# A nanobody against the C-terminal helix and strand of an ACT domain protein

A lysine projects from a helix near the C-terminus of the target, an ACT domain-containing protein from *Desulfosarcina ovata*. That helix and the strand following it form the site for a 112-residue nanobody. Every structure and outcome described here is computed, so all statements about binding are predictions.

Target: MTLNLKLLPDHLAVCRLPAKRAVPAWALSGTLHAIVWTTEETSIVCQAADVPEDVRAERGWRALAIDGPLDFALTGILVKIAQPLSDAGIPIFALSTFDTDYVLVKDSNLKRAINALAEAGHHVQSIP

Starting nanobody: EVQLVESGGGLVQAGGSLRLSCVASGIIVEDEIMAWYRQPPGNERDWVATIVDKNTFYADSVKGRFTVSRDNAKNTLYLQMNSLEPEDTATYYCWDALKAIWGQGTLVTVSS

Co-folded model of the target and the binder:
Amino acid sequence: MTLNLKLLPDHLAVCRLPAKRAVPAWALSGTLHAIVWTTEETSIVCQAADVPEDVRAERGWRALAIDGPLDFALTGILVKIAQPLSDAGIPIFALSTFDTDYVLVKDSNLKRAINALAEAGHHVQSIP
Amino acid sequence: EVQLVESGGGLVQAGGSLRLSCVASGIIVEDEIMAWYRQPPGNERDWVATIVDKNTFYADSVKGRFTVSRDNAKNTLYLQMNSLEPEDTATYYCWDALKAIWGQGTLVTVSS
């Protein structure tokens, strides 16, 4: 099954804050931002340029969005993207929304990621 | 400083062919994710094609008619456009997705 992906223009960071933290204002910009609260942490994906330097963060992420909306009855959509990246030795950070899935890869791996997805039969369009 | 300079645009009859060039300096085209976009008069820029190493991707509207390629020795990206239609009239831009750098564009006009 061929999936269509878009490379988003955002340069993202994955940030860690203590549990039960309110959403910081700096986390709210860009095409993609996400916050997940657990009993252990507040995890944030947002524009890397907006993240204060004293915040514990992994910078240098780029997002590949699977074209949606995806039917909830579909199975294995994320696996179809994650498997070729795993086979190529590329670490990912994954997010799911109501409409679709996003797979983040580091800048340094972006070219290799797109090549692995192409070899798996997937289509990638870049978004400025 | 990175520069991308497109050339090869012009006036061509419907059904004709044209090859666009994008000469790069300050980057190595082979190492980048390169793309062609086009902006029809009065409209937004639309994606046309992307090349990453040996892999190419095309918008549905141009698939089978356009071919993206590069010449690594000349550090140049190409777009071969065949079977041109009036709807292909646009300013064509090359774009480096890793650097987020645009060229200045070259105008293609397809007359009926």

Residues are numbered sequentially along each chain, without an antibody numbering scheme. The lysine is the target's K111, and the nanobody meets its helix with CDR1 and CDR2. Framework residues, together with parts of CDR2 and CDR3, cover the target's strand and tail from H123 to P128. Each mutant is compared with the baseline, the best design up to that point.

## The helix face

The first mutant, I33T, replaces a CDR1 isoleucine that packs against the target's L110 and K111. It scores far below the baseline, and no reliable pose emerges. Threonine is smaller and polar, and probably makes a poor partner for the leucine and the hydrocarbon stem of the lysine.

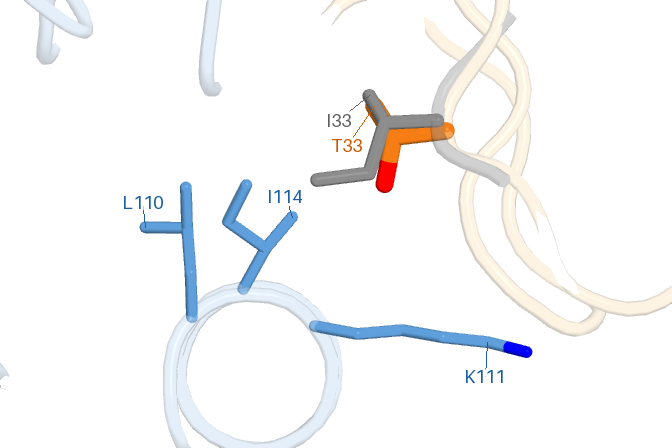
I33T beside the target's L110, K111 and I114, with the old side chain in gray, the new one in orange and target residues in blue. Here and below, any dashes link polar atoms that lie close in one sampled model; the description keeps to bonds found in a majority of the models.

K54E reverses the charge of a CDR2 lysine that only grazes the target's E119. The mutant scores level with the baseline and is not kept. The glutamate makes no lasting contact, which suggests that the original pairing of opposite charges contributes little.

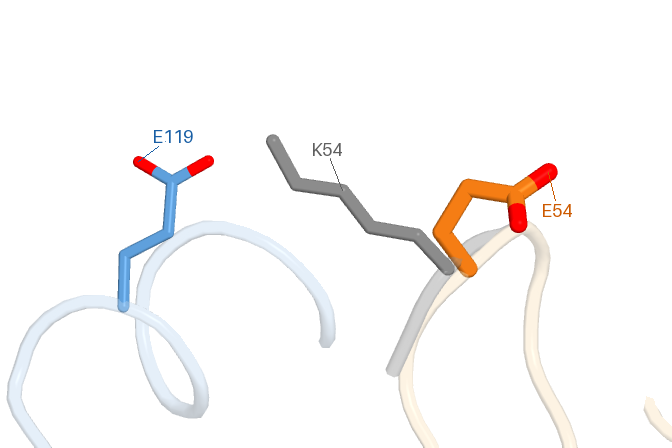
K54E near the target's E119.

In CDR1, D31E lengthens an aspartate that brushes the target's K111. The outcome is essentially unchanged, so the baseline stands. E31 forms a hydrogen bond to K111 through its backbone, with no evident benefit from the longer side chain.

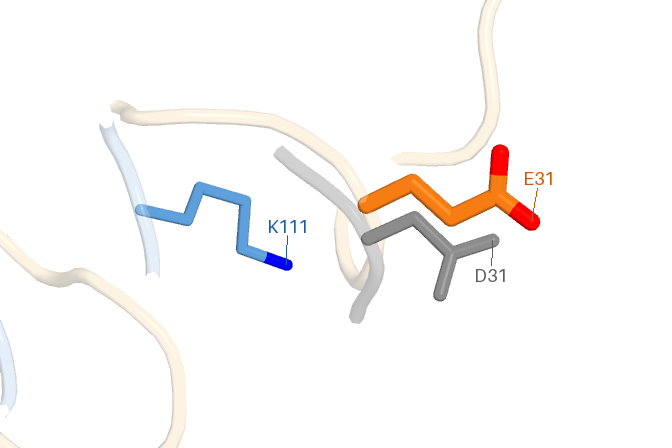
D31E next to the target's K111.

N55H and F57L come together in CDR2. N55 hydrogen-bonds to the target's N115 and rests on A118, while F57 lies across the target's I114, A118, H123 and V124, where helix meets strand. This mutant scores well below the baseline, and its placement on the target becomes uncertain. Histidine may not reproduce the amide's hydrogen bond, and leucine may not match the ring's flat surface, but the two effects cannot be separated.

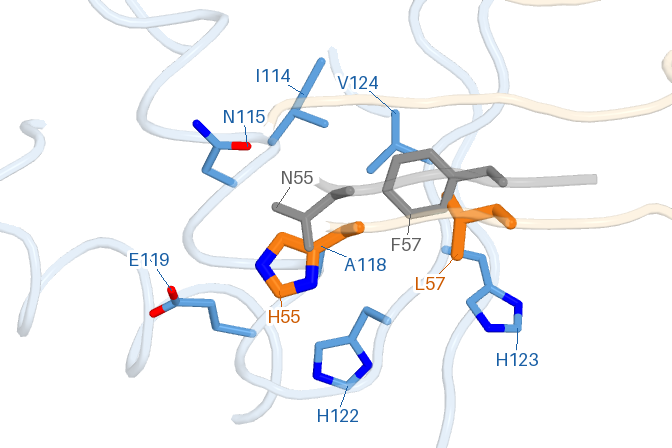
N55H and F57L with target residues including I114, N115, A118, H123 and V124.

## Along the strand and back to the helix

W95V exchanges a CDR3 tryptophan that packs on the target's S126 and P128. The result is far below the baseline, with no dependable pose. Proline rings stack well on aromatic faces, and valine is probably too small to support the target's tail in the same way.

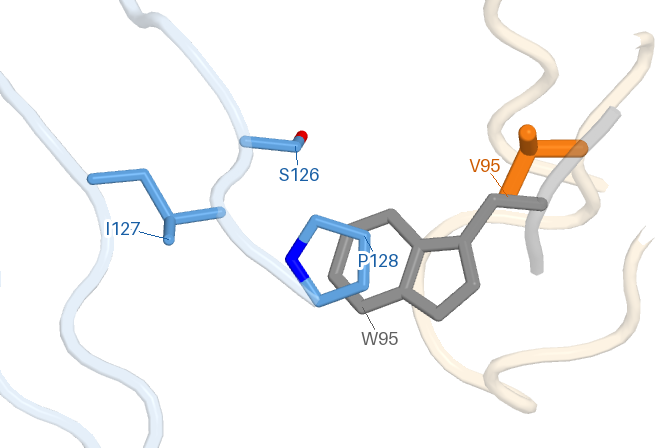
W95V by the target's S126, I127 and P128.

Y58H alters a CDR2 residue whose backbone hydrogen-bonds to the target's H123. The mutant scores about even with the baseline and is set aside. H58 has no steady contact, so that bond appears dispensable here.

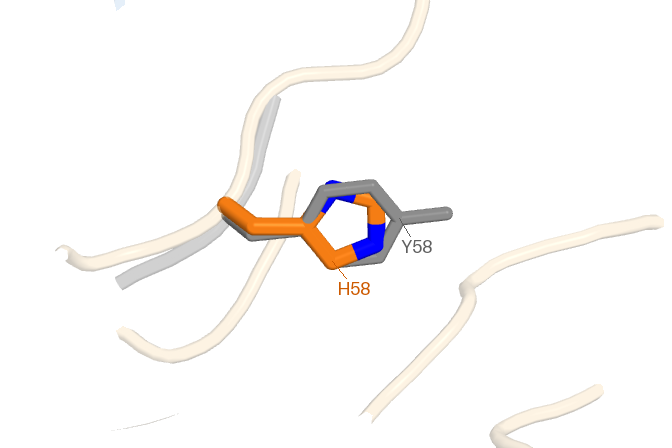
Y58H, with no target residue near enough to draw.

V52T puts a hydroxyl in place of one methyl group on a CDR2 valine that packs against the target's K111 and I114. It scores below the baseline. T52 hydrogen-bonds to the target's N115 but gives up the packing. Since the two side chains have nearly the same shape, nonpolar contact seems to be worth more here than the new bond.

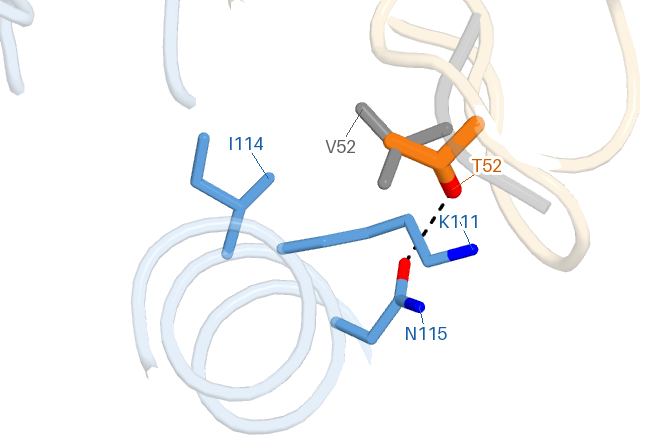
V52T among the target's K111, I114 and N115.

## The rim and the loops around it

A100D adds a negative charge at a CDR3 position with no steady contact. The mutant scores above the baseline and replaces it. D100 also stays clear of the target, so the contacts do not explain the gain.

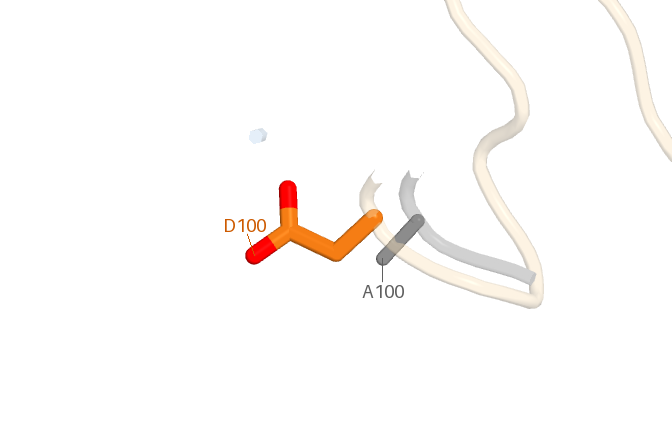
A100D, with no target residue within drawing range.

The next mutant pairs V29L in CDR1 with A97S in CDR3. V29 has no stable contact, and A97 lightly touches the target's R62 and S126. Together the swaps score above the baseline, and both are carried forward. L29 remains off the target and S97 only skims S126, but the nanobody's T50 gains a hydrogen bond to that serine. A small adjustment along the strand may be responsible, though neither swap can be credited alone.

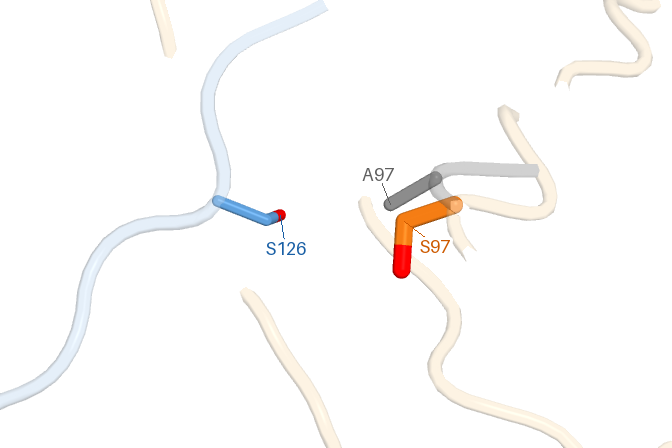
A97S near the target's S126.

E30Y and D53H replace two acidic residues. E30 hydrogen-bonds through its backbone to the target's K111, while D53 forms a salt bridge with that lysine and hydrogen-bonds to and packs on the target's N115. The pair scores far below the baseline and yields no trustworthy pose. Loss of the salt bridge is a plausible cause, although the bulky tyrosine could also contribute.

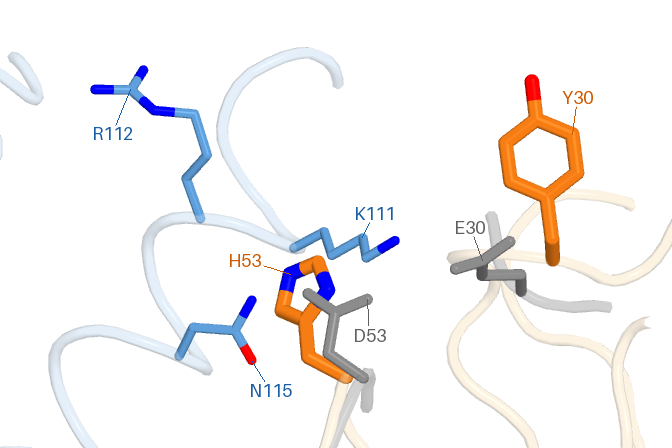
E30Y and D53H beside the target's K111, R112 and N115.

T56I makes a CDR2 residue more hydrophobic at a position without steady target contact. Scoring above the baseline, this mutant takes its place. I56 makes no steady contact either, yet the nanobody's T50 gains a hydrogen bond to the backbone of the target's S126, and its S97 now bonds to that serine too. The effect is presumably indirect, perhaps through how CDR2 settles.

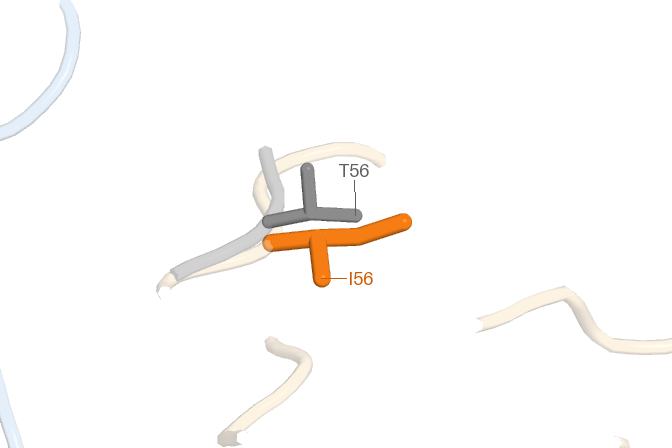
T56I, with no target residue close enough to show.

## Where helix meets strand

F57Y adds a hydroxyl to the ring lying on the target's I114, A118, H123 and V124. The mutant scores below the baseline by a wide margin. Y57 leaves that patch for the target's I127. The nanobody's T50 loses its bonds to S126 and W47 loses its packing on H123, while S97 and L98 pick up the target's R62 and L110, respectively. The largely nonpolar patch apparently has no good place for a hydroxyl.

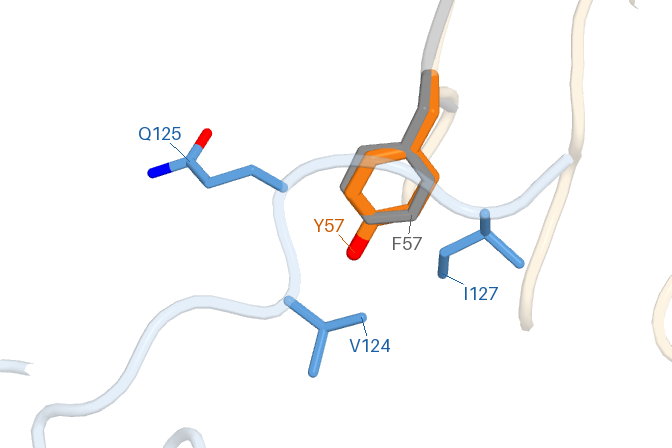
F57Y with the target's V124, Q125 and I127.

D31K and D53P are made together. D31 grazes the target's K111, and D53 holds the salt bridge to it and a hydrogen bond to the target's N115. The outcome lies far below the baseline, and the model cannot place the nanobody with confidence. The swaps remove the bridge, bring a like charge near K111 and constrain the CDR2 backbone, any of which could matter.

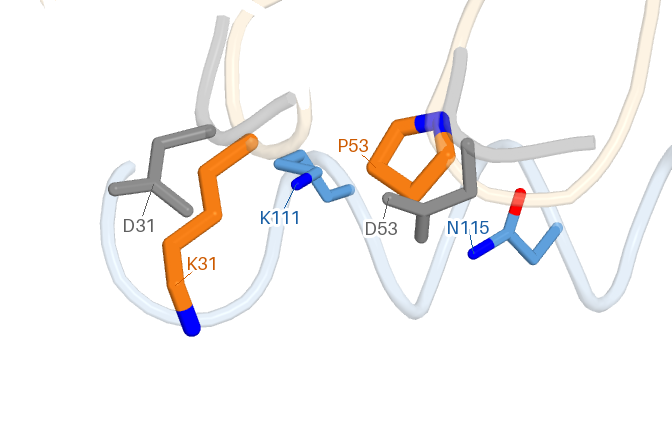
D31K and D53P near the target's K111 and N115.

I33V shortens the residue packed on the target's L110 and K111, and S97M replaces the serine bonded to the target's S126. This mutant scores much below the baseline. The pose shifts: V33 now meets the target's K111 and I114, and M97 reaches its I114 and V124. New contacts form along the helix, but the framework's Y37 lets go of S126 and P128, and W47 of Q125. Methionine may be competing for the patch under the nanobody's F57, though the smaller valine could also prompt the shift.

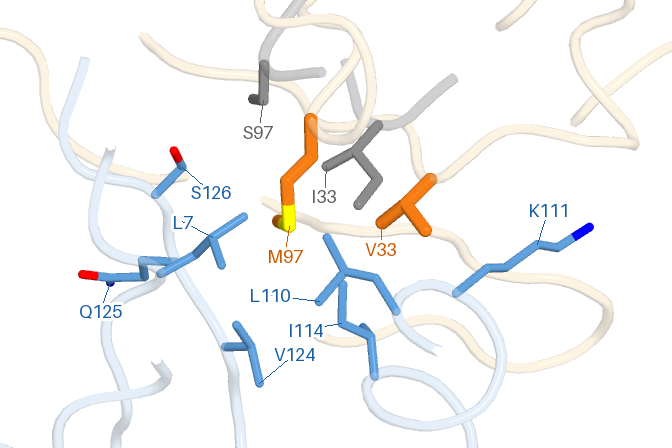
I33V and S97M with target residues including L110, K111, I114, V124 and S126.

Y58R changes the residue whose backbone bonds to the target's H123, and L98I changes a CDR3 leucine that brushes the target's R62 and L110. The combination scores far below the baseline. R58 keeps the backbone bond, I98 just touches the target's H11, and the neighbouring S97 loses its bond to the target's S126. CDR3 may be disturbed, but these modest changes do not readily explain so large a drop.

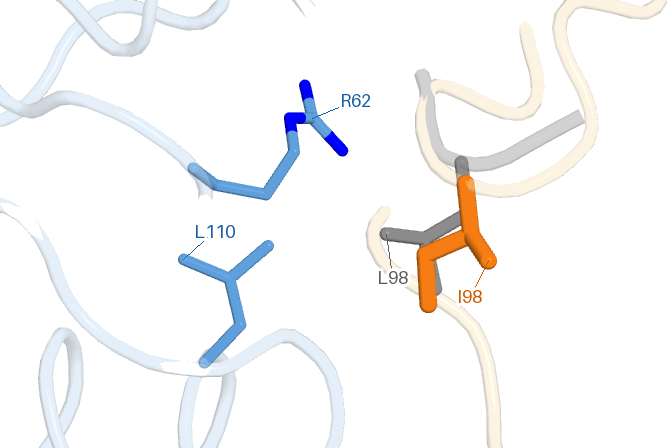
L98I beside the target's R62 and L110.

I33R and F57W enlarge the residues that pack, respectively, on the target's L110 and K111 and on its patch around I114 and V124. Again the mutant scores far below the baseline, with no credible pose. Arginine brings a positive charge next to K111 and tryptophan may overfill the patch; either could be responsible.

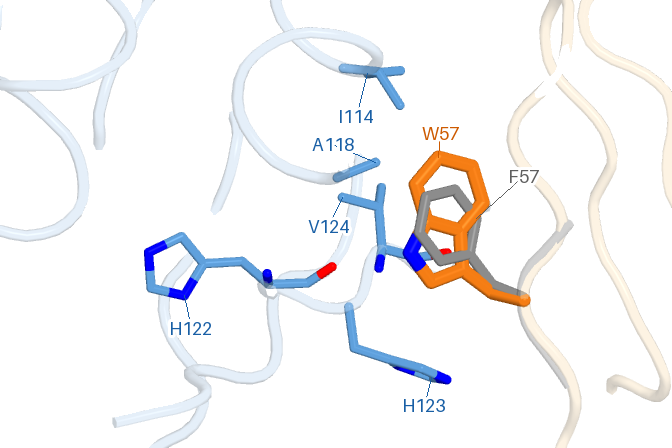
F57W with target residues including I114, A118, H123 and V124.

## What the target asks of a binder

The best design is the baseline reached with T56I, which also carries A100D, V29L and A97S. It scores far above the starting nanobody, and its interface is predicted with confidence.

Final nanobody: EVQLVESGGGLVQAGGSLRLSCVASGIILEDEIMAWYRQPPGNERDWVATIVDKNIFYADSVKGRFTVSRDNAKNTLYLQMNSLEPEDTATYYCWDSLKDIWGQGTLVTVSS

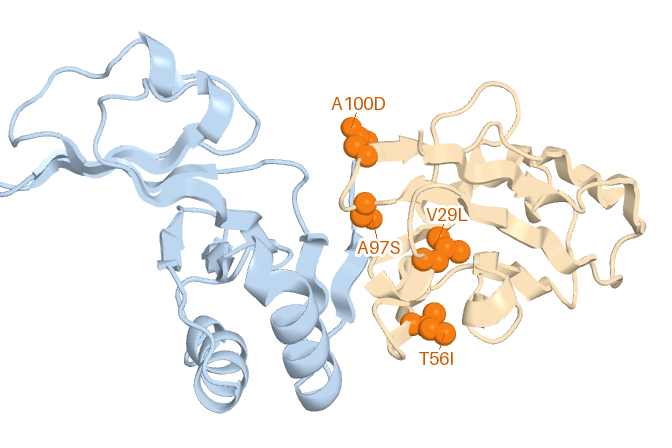
The final complex, with the target in pale blue, the nanobody in pale orange and the side chains that differ from the start as orange spheres.

On the target's helix, the predictions favor nonpolar packing against L110, K111 and I114, supplied by the nanobody's I33 and V52. They also appear to favor an aspartate at binder position 53 facing K111, and an asparagine at 55 bonded to N115, although both were changed only alongside other residues. Phenylalanine at 57 is the preferred cover for the junction of helix and strand.

Along the target's strand and tail, the favored arrangement has the nanobody's W95, Y37 and W102 against P128, its W47 on H123 and Q125, and the small hydroxyl side chains of T50 and S97 bonded to S126. Of the four retained swaps, only A97S touches the target, so the gains seem largely indirect. Binder positions 31, 54 and 58 tolerate the single swaps tried there.

The predictions argue against polar groups at binder positions 33, 52 and 57, against a small residue at 95, and, more tentatively, against removing negative charge near the target's K111 or adding bulk at binder position 97.